# Antibody Fv variants against the thiosulfate sulfurtransferase GlpE

Target, GlpE from Clostridia (unprefixed residues): MFQIETISAKMLDYYVERSDAVIIDLRDPAAYRRGHVRNAVNIPYRELEEYLEKKQDQKYHFPKDKLLIFYCDRGGASMQAARSLARQGCRTRSVIGGFAAYRGRNLVRG

Starting Fv (heavy chain H: and light chain L:, each numbered sequentially): VH: QVQLVQSGAEVKKPGSSVKVSCKASGGIFRNYAFSWVRQAPGQGLEWMGGIQGLFGTTNYAQKFQGRVTITADESTSTAYMELSSLRSEDTAVYYCARSPLTFTPEDISLDVWGQGTLVTVSS VL: AIRMTQSPSSVSASVGDRVTITCRASQGDRSSLAWYQQKPGRAPKLLISTDSTLQSGVPSRFSGGGSGRGFTLTISSLQLEDFATYYCQQFDKDLSTFGQGTKVEIK

Predicted structure:
């Protein structure tokens, strides 16, 4: 079984300003706007899942030279996302406990 | 403060090309999609195409397919639009505009606009 | 591609009037569109995003309505600063189309 590396929600603050990492918020847009980690890209999980199911028609390619850090509400969907992108050769991490566990200094709205 | 700053006005001859730049500040460039919109004198807004910052994927309006090339350079936070085989009817103000990155196209709204770049094509 | 048809193409109105601008899509089934205001010599300004959110700094007299293929922008009590051209916009998949614009002029 392919194992996916995880990080604690506390570590998100370390990655917020890094150019070699992309933080991806898998929650729906309303949840993202109510509060998210600064600089996170909102890619709702249902959209990502649909995109991945269209392997032969994929027109978007996630960067392989950056660390992709996924979070969702509580961690379940982010593990699946991290696993899927790792199979495509990306470097990925899943945030343990998701956004619900985040208590850092980079909480923003919008 | 979020800003999109475009390159200066250009005067071009028919048959030549123009490349307009759009430098973004405020936020992480890869987190956004960038659109190019033009407006001929006295006319409405016309969407030309766009680029997804994270993916580099481009989409072009069919009218401009084959003549427009949109690129981006994350290291300089700059998007570019090049229009080739210029004609007098390409005289317009060219705007760049930004939206959040999304796989849900219906949610795209151009929330930040550049100041516009006048391109004049005359013989 | 989806055509966006705005009506009227222009309207003459007085300060205090209620102005309604209509935008119809040739196809699709949407809950909202984006709306922009443009004054002469200036870049467009987003008024209402596609999630029906009134943008920060935009007066509450502006509101969006409609669904499916027919949408409206309403200015409940027109002010001097509202004389401008208004555009609707939608995306169809990864492509965008603007309406042709509605010019709101002083009577």
């Amino acid at each position: 079984m392919f194992q996916i590396e995880t990080i604690s929600a506390k570590m998100l603050d370390y990655y917020v300003e890094r150019s070699d990492a992309v933080i991806i918020d898998l929650r729906d847009p309303a949840a993202y706007r109510r509060g998210h980690v600064r600089n996170a890209v909102n890619i709702p999980y249902r959209e990502l899942e649909e995109y991945l199911e269209k392997k032969q028609d994929q027109k978007y390619h996630f960067p392989k030279d950056k660390l992709l850090i996924f979070y969702c509400d509580r961690g379940g969907a982010s593990m699946q996302a991290a696993r899927s992108l790792a199979r495509q050769g990306c470097r990925t991490r899943s945030v343990i406990g998701g956004f619900a566990a985040y208590r850092g200094r980079n909480l923003v709205r919008g | 403060q979020v800003q999109l700053v475009q390159s200066g006005a250009e005067v071009k001859k028919p048959g030549s090309s123009v490349k307009v730049s759009c430098k973004a500040s405020g936020g992480i460039f890869r987190n956004y999609a960038f659109s190019w919109v033009r407006q001929a004198p006295g006319q409405g807004l016309e969407w030309m195409g766009g680029i997804q910052g994270l993916f580099g994927t481009t989409n072009y309006a069919q009218k401009f397919q084959g003549r427009v090339t949109i690129t981006a350079d994350e290291s300089t936070s700059t998007a570019y639009m090049e229009l080739s085989s210029l004609r007098s009817e390409d005289t317009a103000v060219y705007y760049c505009a930004r939206s959040p990155l999304t796989f849900t196209p219906e949610d795209i709204s151009l929330d930040v606009w550049g100041q516009g770049t006048l391109v004049t094509v005359s013989s | 591609a989806i055509r966006m048809t705005q009506s009227p193409s222009s309207v003459s109105a007085s300060v205090g009037d209620r102005v309604t601008i209509t935008c119809r899509a040739s196809q699709g089934d949407r809950s909202s569109l984006a709306w922009y205001q443009q004054k002469p010599g200036r870049a467009p300004k987003l008024l209402i995003s596609t999630d029906s959110t009134l943008q920060s700094g935009v007066p509450s007299r502006f509101s969006g309505g409609g669904s499916g293929r027919g949408f409206t922008l309403t200015i409940s009590s027109l002010q001097l600063e509202d004389f401008a051209t208004y555009y609707c916009q939608q995306f169809d998949k990864d492509l965008s189309t603007f309406g042709q614009g509605t010019k709101v002029e002083i009577k």

All structures and binding effects described here are computational predictions, not measurements.

## 1. H:R30->E and H:N31->F

In CDR-H1, H:R30 hydrogen-bonds to the A21 backbone, touches V22 and lies near the like-charged K66, while H:N31 bonds to the N39 backbone and rests on V41. The double variant scores level with the starting design, which remains the incumbent. H:E30 pairs with K66, and H:F31 lies against V22, N39 and V41. However, both backbone hydrogen bonds disappear, as does the bridge from framework H:E74 to K66, so gains and losses may cancel.

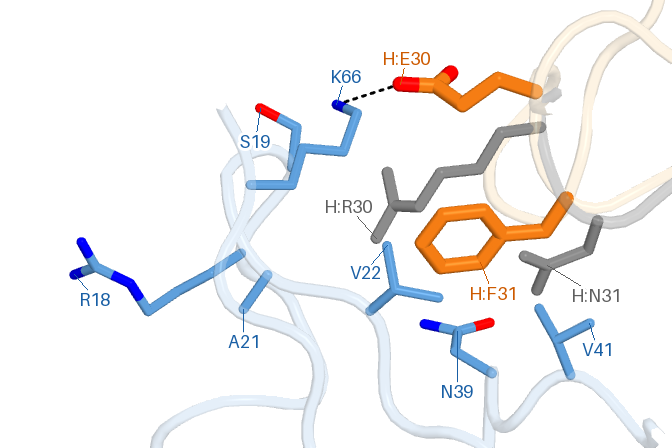
H:R30->E and H:N31->F near A21, V22, N39, V41 and K66, with old side chains gray, new ones orange and target residues blue. The close-ups each come from a single predicted structure, whose polar contacts are dashed; the discussion ignores those that don't recur across predictions.

## 2. H:P100->R and H:L101->I

Both mutations lie in CDR-H3, where H:P100 has no persistent target contact and H:L101 leans on V41. The pair gives a predicted gain and becomes the incumbent. H:R100 forms a salt bridge with the helical residue E47, and H:I101 keeps the V41 contact. The added charge pair is a plausible cause, although the mutations are not tested separately.

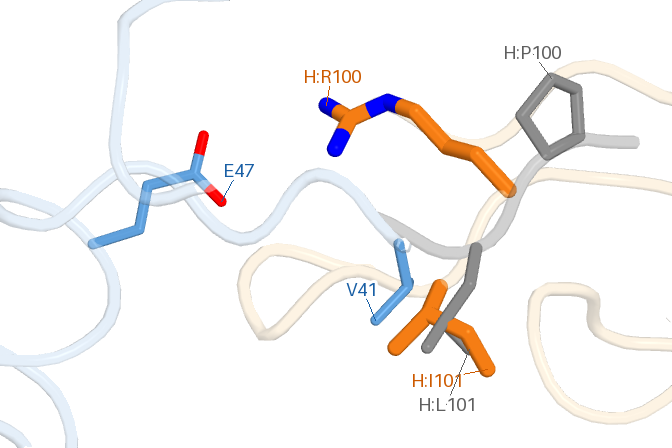
H:P100->R and H:L101->I with V41 and E47.

## 3. H:F55->L and H:R100->K

H:F55 in CDR-H2 covers the loop residues Y60, H61 and F62, and H:R100 pairs with E47. This variant scores far below the incumbent. H:L55 only grazes H61 and F62, H:K100 brushes P29 without bridging to E47, and H:F103 leaves L48. Lysine may be unable to reproduce arginine's hydrogen-bonding geometry, but the loss cannot be assigned to either mutation alone.

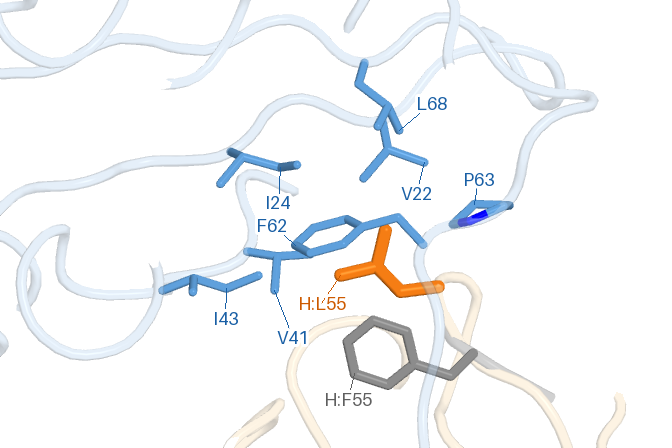
H:F55->L with target residues including V22, I43, F62 and P63.

## 4. H:F55->R

Arginine replaces the phenyl ring that lies along Y60, H61 and F62. The predicted effect is strongly negative, and no reliable binding pose emerges. A likely explanation is that this largely aromatic surface offers little compensation for burying a positive charge.

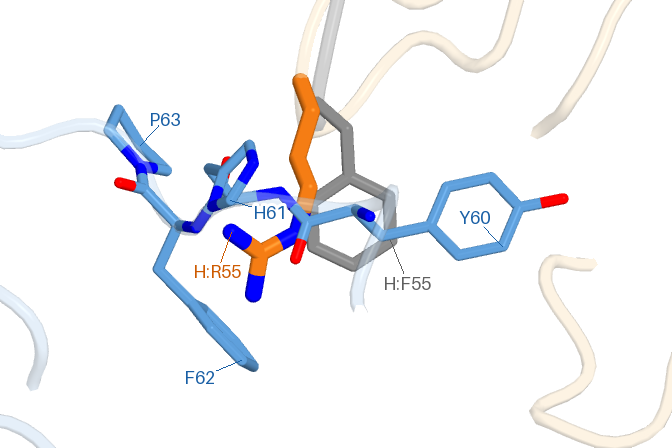
H:F55->R overlaid on the incumbent's pose, beside Y60, H61, F62 and P63.

## 5. H:F103->Y

H:F103 in CDR-H3 nestles among I43, E47, L48, Y51, Y60 and F62. Adding a hydroxyl to its ring is computed to be highly unfavorable. The complex cannot be modelled with confidence, so the new contacts are unknown. The mostly hydrophobic pocket may lack either room or a hydrogen-bonding partner for the hydroxyl.

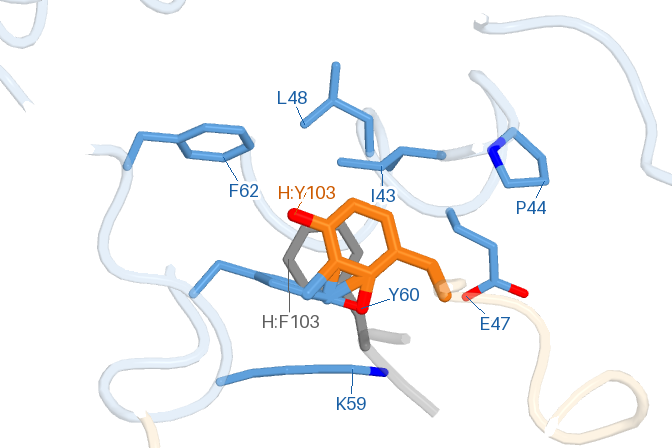
H:F103->Y with target residues including I43, E47, L48, Y60 and F62.

## 6. H:L54->N and H:F55->Y

In CDR-H2, H:L54 contacts V22 and P63, and its neighbor H:F55 contacts Y60, H61 and F62. A large predicted loss follows, with the binding pose left uncertain. Both mutations bring polar groups to a mostly nonpolar patch, where shedding water is probably costly. Their separate contributions are unknown.

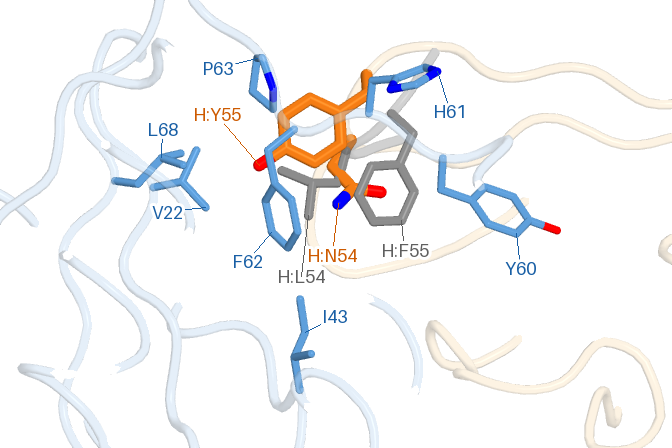
H:L54->N and H:F55->Y overlaid on the incumbent's pose, near V22, Y60, H61, F62 and P63.

## 7. H:I101->A

This mutation shortens the CDR-H3 side chain that rests on V41 to a methyl group. The variant scores far below the incumbent and yields no dependable pose. Although its contact is small, the larger side chain may fill space beside V41 or support the shape of CDR-H3.

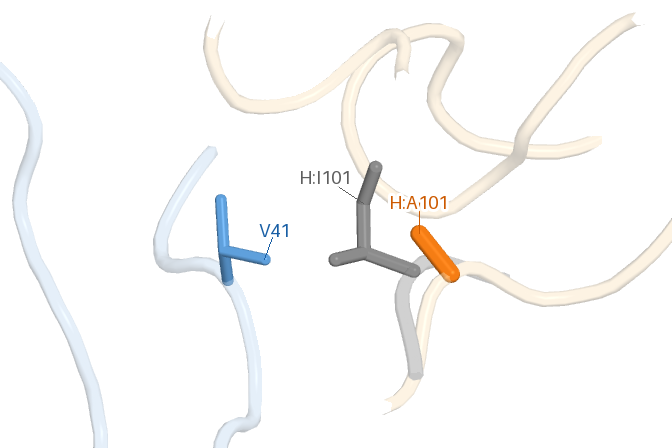
H:I101->A beside V41.

## 8. H:F55->I and L:D94->E

H:F55 lies along Y60, H61 and F62, while L:D94 in CDR-L3 forms a salt bridge with K59 and a hydrogen bond with Y60. Together the mutations are computed to be unfavorable. H:I55 retains the same partners and L:E94 still bonds to Y60, but the K59 bridge is gone. That missing bridge or a poorer fit of the β-branched isoleucine could be responsible.

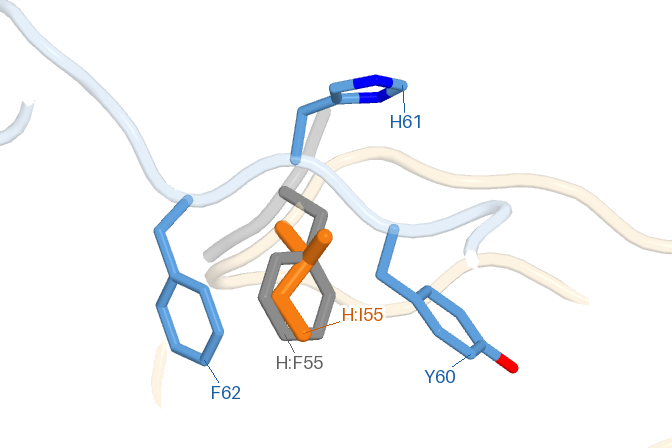
H:F55->I with Y60, H61 and F62.

## 9. H:N31->I and L:K93->Y

H:N31 hydrogen-bonds to the backbone of N39 and A40 and touches V41, whereas L:K93 in CDR-L3 only skims K59. The predicted effect is neutral, and the incumbent stays. H:I31 sits against N39 and V41 without the hydrogen bonds, and L:Y93 finds no lasting partner. The pose shifts, with H:R30 reaching R18 and S19 and H:R100 losing E47, so the tie may reflect an exchange of contacts.

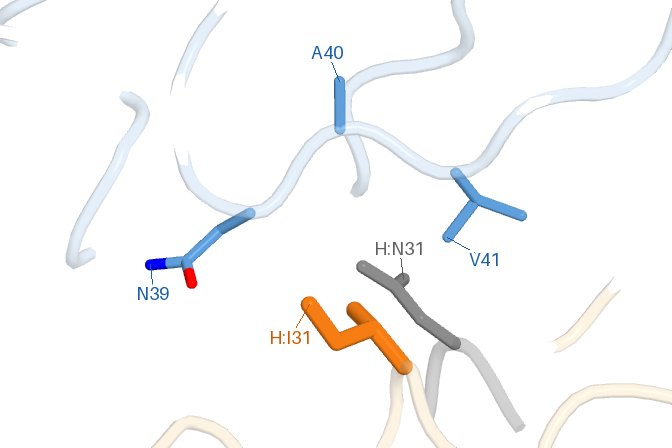
H:N31->I with N39, A40 and V41.

## 10. H:N31->Y

Tyrosine replaces the asparagine that touches V41 and bonds to the N39 and A40 backbone. The result is a large predicted loss. H:Y31 keeps contact with N39 and V41 but forms neither hydrogen bond. Phenylalanine and isoleucine also give up the backbone bonding and are tolerated alongside other mutations, so the contacts do not explain a drop this large.

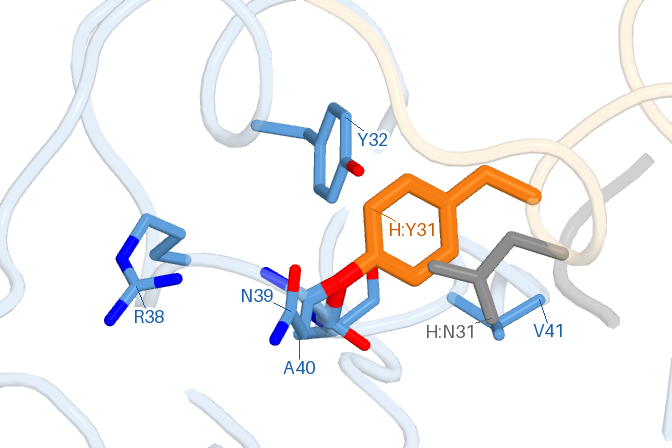
H:N31->Y with Y32, R38, N39, A40 and V41.

## 11. H:R30->I and H:T57->K

H:R30 bonds to the A21 backbone, and H:T57 in CDR-H2 touches Y60. This variant scores above the incumbent and replaces it. H:I30 lightly contacts K66, while H:K57 extends along K59 and Y60. Elsewhere, H:Q52 leaves Y60, and H:R100 trades its E47 bridge for hydrogen bonds to Y32 and the G110 backbone. Removing a positive charge near K66 may help, as may the longer side chain at H:57, but neither effect is isolated.

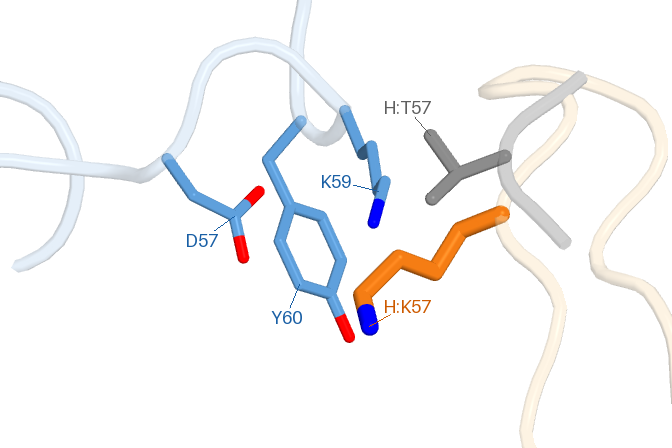
H:T57->K with the target's D57, K59 and Y60.

## 12. H:I30->V and H:I101->A

The two isoleucines make only light contact, H:I30 with K66 and H:I101 with V41 and N42. Shrinking both has a strongly negative predicted effect. H:V30 lies against K66, and H:A101 hardly reaches V41. H:I28 moves from N39 to E17 and H:T104 gains P29 and P44, while H:R100 loses Y32 and H:F103 loses L48. Alanine is the likelier cause, since it is also costly alone in variant 7.

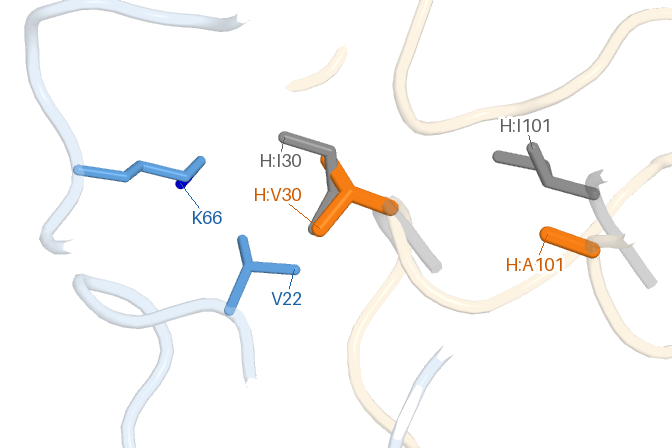
H:I30->V and H:I101->A with V22 and K66.

## 13. H:D107->E

H:D107 in CDR-H3 has no regular target partner, and the mutation lengthens it while preserving its charge. The variant scores below the incumbent. H:E107 also makes no stable contact, but H:R100 loses its hydrogen bonds to Y32 and G110. The effect may therefore be indirect, acting through the conformation of the loop.

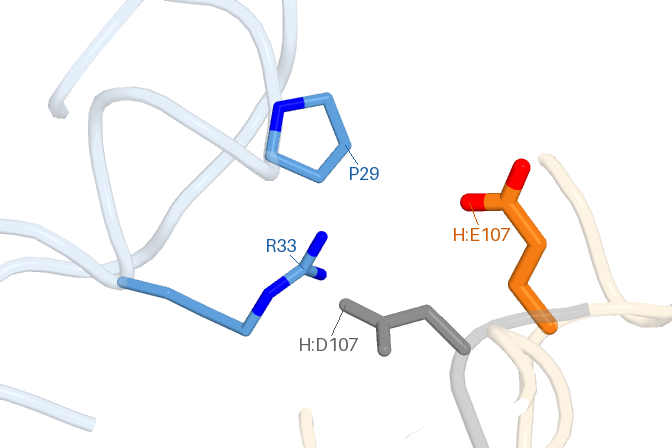
H:D107->E with P29 and R33.

## 14. H:I101->L and H:F103->M

H:I101 grazes V41 and N42, and H:F103 occupies the pocket of I43, E47, L48, Y51 and F62. The combination produces a predicted loss. Yet H:L101 touches V41 and I43, and H:M103 keeps the pocket contacts, adds Y60 and bonds to E47 through its backbone. H:T102 also bonds to E47, although H:R100 releases Y32. The broader contacts do not account for the outcome; flexible methionine may suit the pocket less well than a rigid ring.

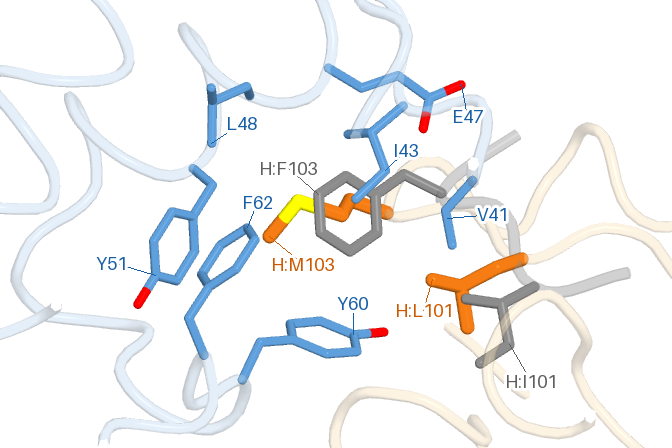
H:I101->L and H:F103->M with V41, I43, E47, L48, Y51, Y60 and F62.

## 15. H:F55->L

In the incumbent, H:F55 rests on Y60 and F62. Leucine here is computed to be favorable, and the variant becomes the new incumbent. H:L55 contacts Y60, H61 and F62, H:L54 gains F62 and H:I28 gains E17, while H:R100 loses Y32 and H:F103 loses L48. The smaller nonpolar side chain may let CDR-H2 settle more closely. This suggests that the loss in variant 3 arises from H:R100->K, although the background differs at H:30 and H:57.

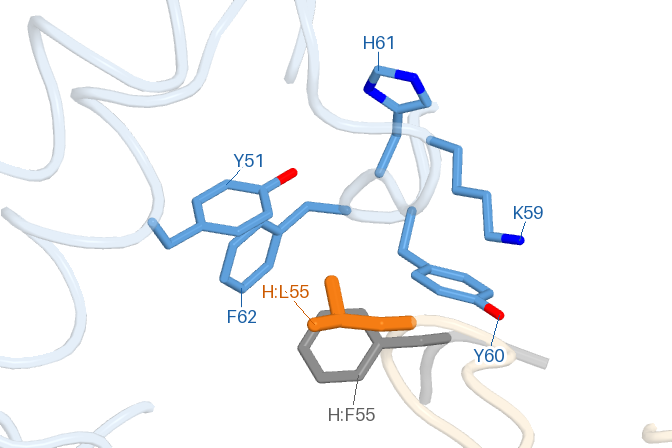
H:F55->L with Y51, K59, Y60, H61 and F62.

## 16. H:K57->F and H:D107->I

H:K57 lies against Y60, and H:D107 now forms a salt bridge with R33. The predicted effect of replacing both with hydrophobic residues is negative. H:F57 touches K59 and Y60, but H:I107 merely brushes E47. H:F103 regains L48, while H:I28 loses E17, H:L55 loses H61 and L:D51 no longer packs against R33. Losing the R33 charge pair is a plausible cause, though not an isolated one.

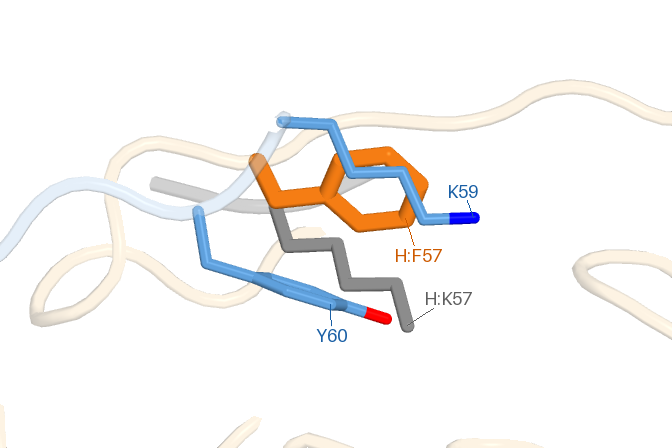
H:K57->F with K59 and Y60.

## Final design and what the target favors

The best design is variant 15, which carries H:R30->I, H:F55->L, H:T57->K, H:P100->R and H:L101->I. It scores far above the starting design, and its interface is predicted with confidence.

Final Fv: VH: QVQLVQSGAEVKKPGSSVKVSCKASGGIFINYAFSWVRQAPGQGLEWMGGIQGLLGKTNYAQKFQGRVTITADESTSTAYMELSSLRSEDTAVYYCARSRITFTPEDISLDVWGQGTLVTVSS VL: AIRMTQSPSSVSASVGDRVTITCRASQGDRSSLAWYQQKPGRAPKLLISTDSTLQSGVPSRFSGGGSGRGFTLTISSLQLEDFATYYCQQFDKDLSTFGQGTKVEIK

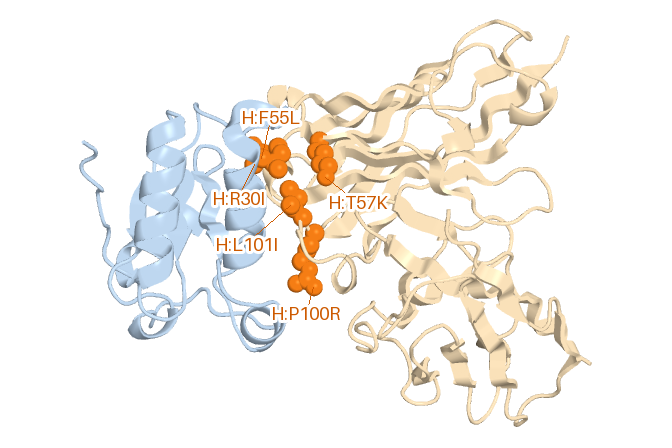
The final complex, with the target pale blue, the binder pale orange and side chains that differ from the start as orange spheres.

The predictions favor a hydrophobic core. H:L54 and H:L55 cover V22 and the loop from Y60 to P63, H:I101 rests on V41, and H:F103 sits against I43 and E47. Leucine is preferred at H:55 in the final background, a bulky aliphatic residue at H:101, and phenylalanine at H:103.

Around this core, the predictions favor polar groups with specific partners. H:N31 bonds to the N39 backbone, H:R100 bonds to the G110 backbone, H:D107 and L:D51 pair with R33, and H:E74 pairs with K66. Isoleucine at H:30, beside K66, and lysine at H:57, along Y60, are favored as a pair.

The changes to avoid, by these predictions, are arginine at H:55, polar substitutions at H:54 and H:55 together, tyrosine at H:31 or H:103, and alanine at H:101. Even conservative changes, such as glutamate at H:107 and probably lysine at H:100, can be costly, and added contacts alone do not ensure a predicted gain.